# Designing a minibinder for a bacterial HD domain-containing protein

A tyrosine on one of the target's loops is a good landmark for this site, because two different binder helices meet its ring. Elsewhere the surface mixes charged patches, hydrophobic side chains and exposed backbone. The target is a bacterial HD domain-containing protein, and the binder is a 68-residue miniprotein with three helices.

Target sequence: MNGSISIIINEMIKYYSGDPRRVNHFLKVYSFAKAIGELEGIDKDTQNMLEVTAVMHDIGIKVSEEKYKSSAGNYQEIEGPPVAREMLSQLNFDEIFIERVCYLIGHHHTYSKIDGIDYQILIEADFLVNIYEDEIRDIQIRSIKEKYFKTKAGIQFLTDLYL

Starting binder: MGLTPEQRRIYLERRYAEEREYRRAVIKQLANLEDPDDEEAVQAILAKPSERLTRLFTYFEELARQNQ

All structures and changes in binding here come from computation, and none has been measured. Each mutant is built on and compared with the baseline, meaning the best design up to that point. Substitutions always refer to the binder.

## Y16D and N32A

Against the starting design, Y16D with N32A likely wins on binding. Binder Tyr16, in helix 1, lies against target Arg21. Aspartate keeps that contact and adds a salt bridge, a natural match for a positive neighbor. Position 32, at the end of the helix, only grazes target Lys147 as either asparagine or alanine.

Binder Arg8 also moves its hydrogen bond from the backbone of target Ser17 to that of Gly18, while binder Arg15 and Ile27 lose contact with target Glu65 and Asn130, respectively. The new charge pair is a plausible reason for the gain, but neither substitution is tested alone. Both enter the baseline.

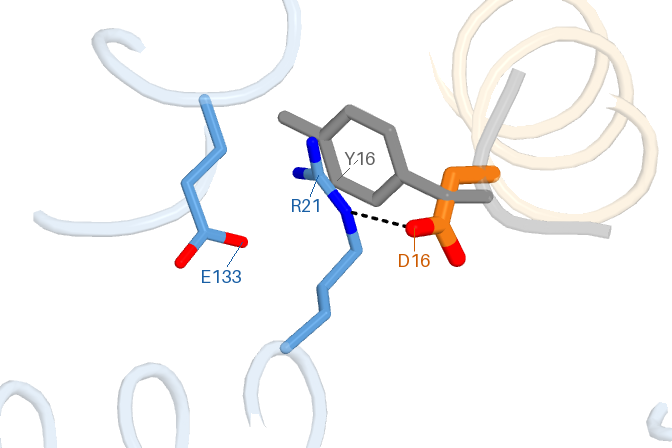
Y16D beside target Arg21 and Glu133, with the old side chain gray, the new one orange and target residues blue. Throughout, dashed lines are the polar contacts of just the one model drawn; the description keeps to bonds found in a majority of the models.

## L12A

Following L12A, predicted binding is reduced. Binder Leu12, in helix 1, only brushes target Gly18 and Asp19, and alanine makes no lasting contact. Binder Arg8, one turn away, also loses its hydrogen bond to the Gly18 backbone, and new contacts farther along the interface do not compensate. Leucine's bulk may help seat this end of the helix, so it stays.

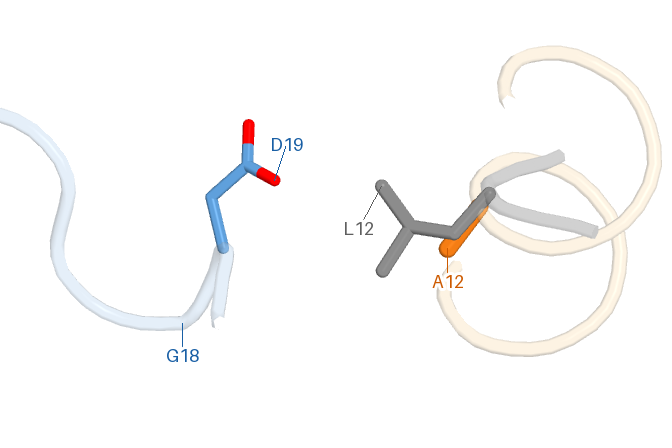
L12A near target Gly18 and Asp19.

## L30K and L46V

With L30K and L46V, the complex is predicted to hold about as before. Binder Leu30, late in helix 1, rests against target Phe127 and Tyr148. Lysine gives up Phe127, but its long chain lies along Tyr148 and Tyr111, and it hydrogen bonds to the latter. In helix 2, Val46 preserves leucine's contact with target His109 and its backbone hydrogen bond to Gly73.

Other contacts shift, including the loss of binder Asp16's salt bridge. Gains and losses may simply cancel, and neither substitution is kept.

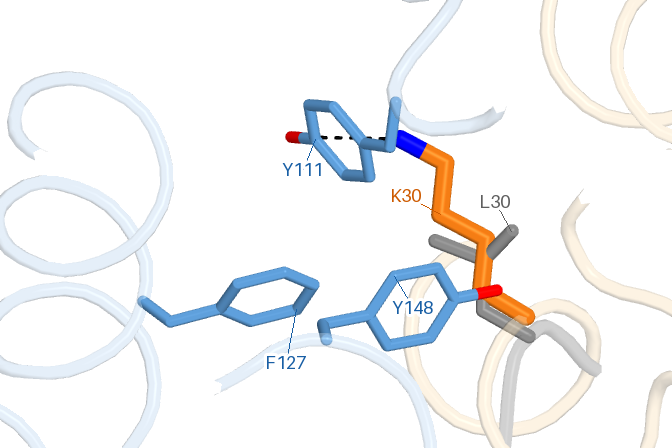
L30K among target Tyr111, Phe127 and Tyr148.

## A31Y and L46T

If A31Y and L46T are made together, binding is probably compromised. Binder Ala31 sits against target Gln140, where helix 1 comes close enough to hydrogen bond through its backbone to Ser143 and Lys147. Tyrosine keeps those bonds and spreads onto Ile139 and Ser143. Binder Thr46 retains the backbone bond to target Gly73 but loses contact with His109.

The large ring may fit awkwardly, or the small, polar threonine may leave His109 poorly covered. This pair cannot separate the two explanations, and the baseline stands.

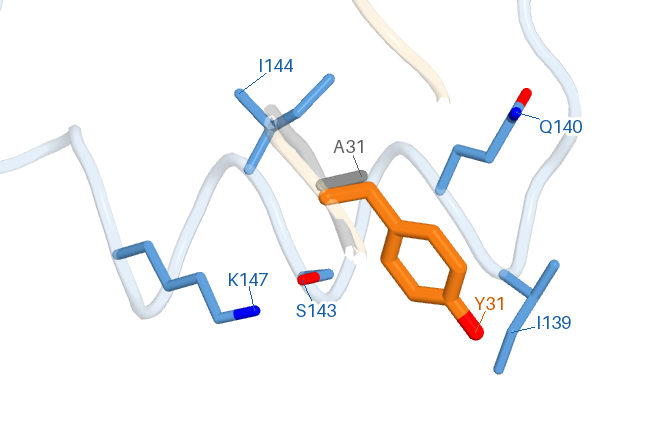
A31Y with target Ile139, Gln140, Ser143, Ile144 and Lys147.

## E34S

With E34S present, the binder's predicted grip stays about the same. Binder Glu34, in the loop after helix 1, is only at the fringe of target Lys147, as is serine. A nearby opposite charge seems to be worth little when no salt bridge forms. The substitution is dropped.

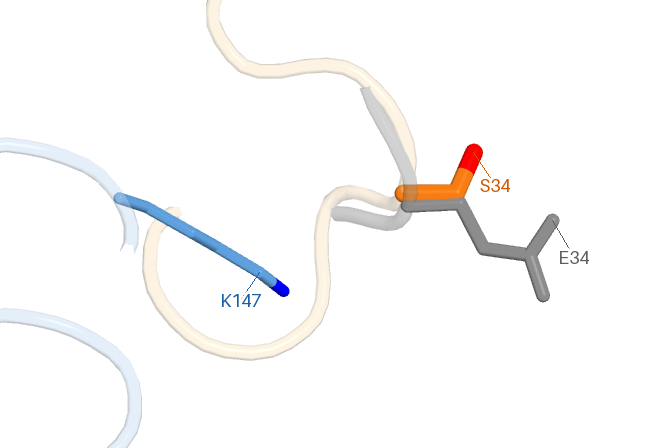
E34S near target Lys147.

## Q66R

Against the baseline, Q66R likely ties on binding. Position 66 is near the end of binder helix 3, and neither glutamine nor arginine makes steady contact with the target. The added charge has no evident partner, and Gln66 remains.

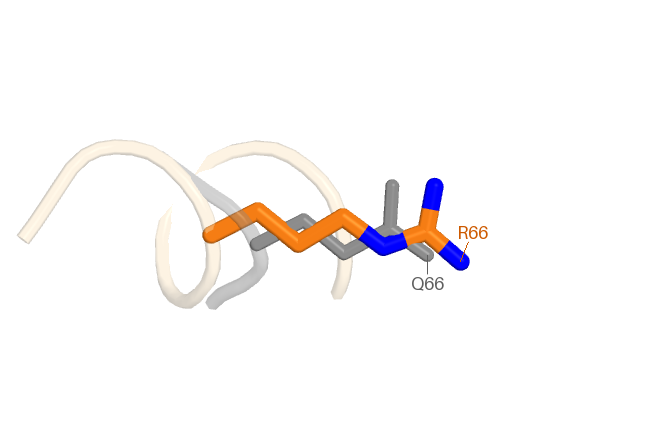
Q66R, with no target residue close enough to be drawn.

## E34D and T58E

Following E34D and T58E, predicted binding is essentially unaltered. Binder Asp34 stays as marginal to target Lys147 as the glutamate it replaces. In helix 3, Glu58 makes fuller contact with target Lys69 than threonine does, but forms no salt bridge. Binder Glu61 already pairs with that lysine in the starting design, which may leave little for another acid to add. Neither is carried forward.

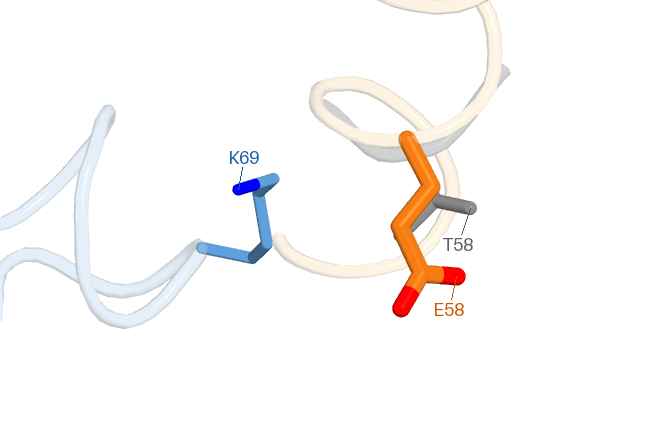
T58E beside target Lys69.

## A32I

With A32I, the modelled complex is about as strong as before. Isoleucine at the end of binder helix 1 skims target Lys147 just as alanine does, so the extra hydrophobic bulk finds nothing to fill. Binder Gln43 loses its hydrogen bond to the backbone of target His109 at no apparent cost. Ala32 stays.

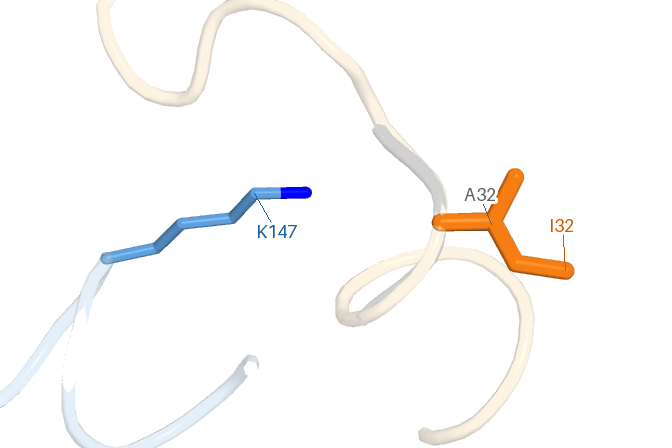
A32I near target Lys147.

## R24Y and P36E

If R24Y and P36E are made, binding is probably left much as it is. Binder Arg24, in helix 1, hydrogen bonds to the backbone of target Asp134 and touches Ile136. Tyrosine trades that bond for contact with Glu135 while keeping Ile136. In the following loop, binder Glu36 lies against target Lys147 and Tyr148, as proline does.

Binder Ala31 also loses its backbone bond to target Lys147. Added surface contact may offset the missing bonds, but the pair offers no advantage and is set aside.

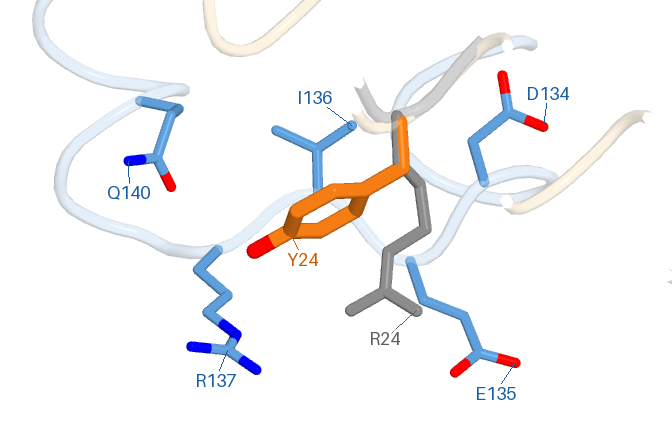
R24Y with target Asp134, Glu135, Ile136, Arg137 and Gln140.

## K28N and A31W

With K28N and A31W in place, the binder's hold is expected to loosen. Binder Lys28 lies along target Gln140, and asparagine replaces that contact with a hydrogen bond. Binder Trp31 covers target Ile139, Gln140 and Ser143, but the backbone bonds that Ala31 makes to Ser143 and Lys147 disappear. Neighboring binder Leu30 loses both its backbone bond and its packing with target Tyr148.

This suggests that the large ring props the helix end away from the target. Both mutants with an aromatic residue at 31 lose, although each carries another substitution that could be responsible. The baseline is unchanged.

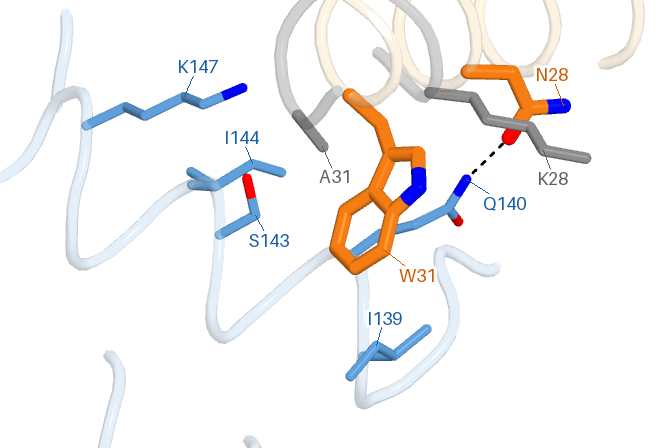
A31W and K28N with target Ile139, Gln140, Ser143, Ile144 and Lys147.

## E19D

Against the baseline, E19D is a likely draw. Binder Glu19, in helix 1, forms a salt bridge with target Arg22 but sits near the like charge of target Glu65. The shorter aspartate keeps the bridge and avoids Glu65. However, binder Asp16 loses its bridge to target Arg21, which may cancel any benefit. Glu19 is retained.

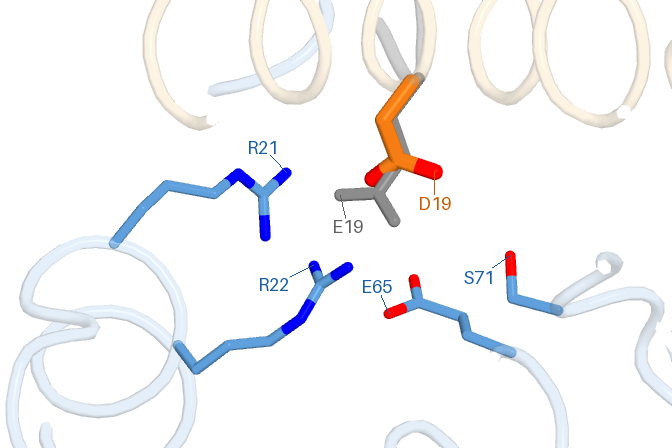
E19D among target Arg21, Arg22, Glu65 and Ser71.

## E19D and R20L

Following E19D and R20L, predicted binding is about level with the baseline. Binder Asp19 again pairs with target Arg22 and clears Glu65. Binder Arg20 touches target Asp134 while lying near the positive Arg21, and leucine keeps the contact without the charge. Easing these like-charge approaches brings no clear gain, perhaps because water screens them. Neither substitution is adopted.

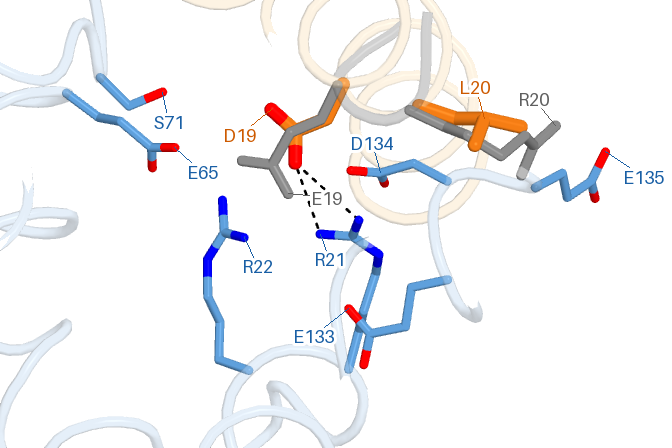
E19D and R20L with target Arg21, Arg22, Glu65, Glu133, Asp134 and Glu135.

## R20K and T58I

With R20K and T58I, the complex is computed to hold roughly as well as before. Binder Lys20 keeps arginine's contact with target Asp134, avoids Arg21 and forms a salt bridge with Glu135. Binder Ile58 settles against target Lys69, which threonine hardly reaches. The contacts look favorable and do not explain the tie. The baseline stays as it is.

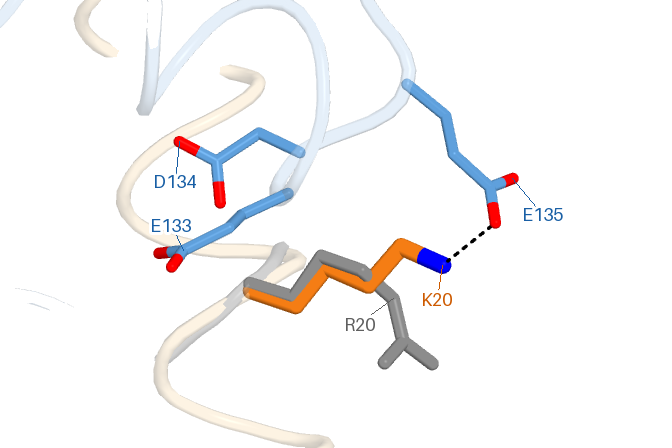
R20K beside target Glu133, Asp134 and Glu135.

## L46H

If L46H is made, binding is probably improved. Like leucine, histidine in binder helix 2 touches target His109 and keeps the backbone hydrogen bond to Gly73. It also fits against Gly73 and hydrogen bonds to Tyr111. A flat ring with polar nitrogens seems well suited to a spot that offers both a packing surface and a hydrogen-bond partner.

Binder Glu39 gains a salt bridge to target Lys113, and binder Gln43 loses its bond to the His109 backbone. Both shifts also occur in mutants that tie or lose, so histidine's own contacts are the likelier explanation. L46H joins the baseline.

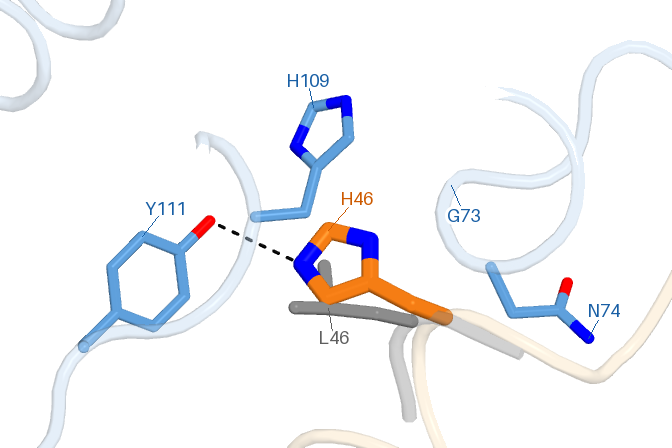
L46H among target Gly73, Asn74, His109 and Tyr111.

## I27M

With I27M present, the predicted hold stays about level. Binder Ile27, in helix 1, contacts target Asp134 and Ile136. The longer methionine leaves Asp134, keeps Ile136 and reaches Phe127, Asn130 and Ile131. The cost of fixing a flexible side chain in place may offset that wider reach. Ile27 stays.

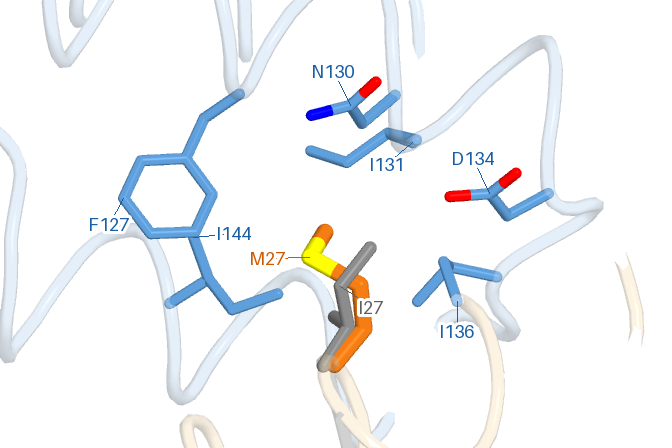
I27M with target Phe127, Asn130, Ile131, Asp134, Ile136 and Ile144.

## R8W

Against the baseline, R8W likely comes out even. Binder Arg8, early in helix 1, lies against target Gly18 and hydrogen bonds to its backbone. Tryptophan does both as well, which suggests that positive charge is not essential here. Some polar contacts rearrange farther along the helix without clear benefit, and the substitution is not kept.

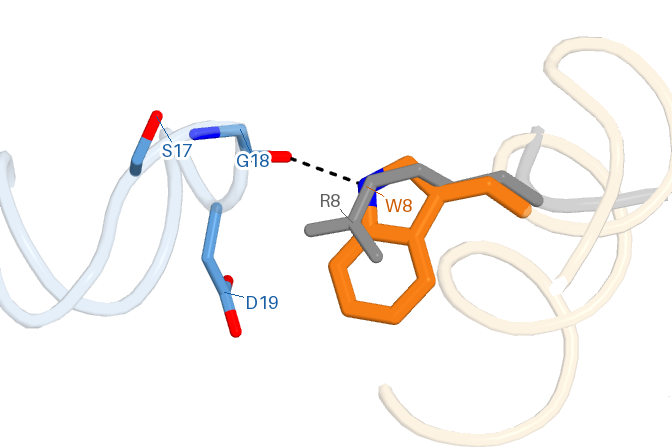
R8W near target Ser17, Gly18 and Asp19.

## The resulting design

The best design carries Y16D, N32A and L46H. It is predicted to bind far better than the starting design, and its interface is modelled with confidence.

Final binder: MGLTPEQRRIYLERRDAEEREYRRAVIKQLAALEDPDDEEAVQAIHAKPSERLTRLFTYFEELARQNQ

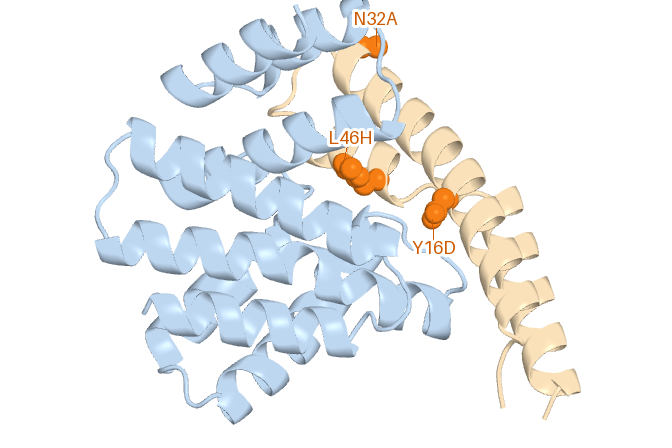
The whole final complex, with the target pale blue, the binder pale orange and the side chains that differ from the start as orange spheres.

## What this target wants from a binder

The predictions favor histidine at binder position 46, where it can meet target Gly73 and His109 while hydrogen bonding to Tyr111. Binder Leu30 and Val42 also contact that tyrosine, with Leu30 extending to target Phe127 and Tyr148. A hydrophobic side chain at binder position 27, isoleucine or methionine, covers target Ile136. A small residue at binder position 31 looks safest for preserving the nearby backbone bonds.

Acids at binder positions 16 and 19 suit target Arg21 and Arg22, although Asp16 comes in alongside N32A and its salt bridge is absent from the final model. Binder Arg15 pairs with target Asp19, and binder Arg23 and Arg24 engage the acidic stretch from target Glu133 to Glu135. Binder Glu39 and Glu61 pair with target Lys113 and Lys69. Several of these residues are never varied, so their importance is inferred from contacts alone.

The predictions argue against trimming binder Leu12 to alanine and, less certainly, against aromatic bulk at 31 or threonine at 46. Binder positions 8, 20, 32, 34, 58 and 66 appear tolerant of the alternatives tried, and an extra contact alone is no assurance of stronger predicted binding.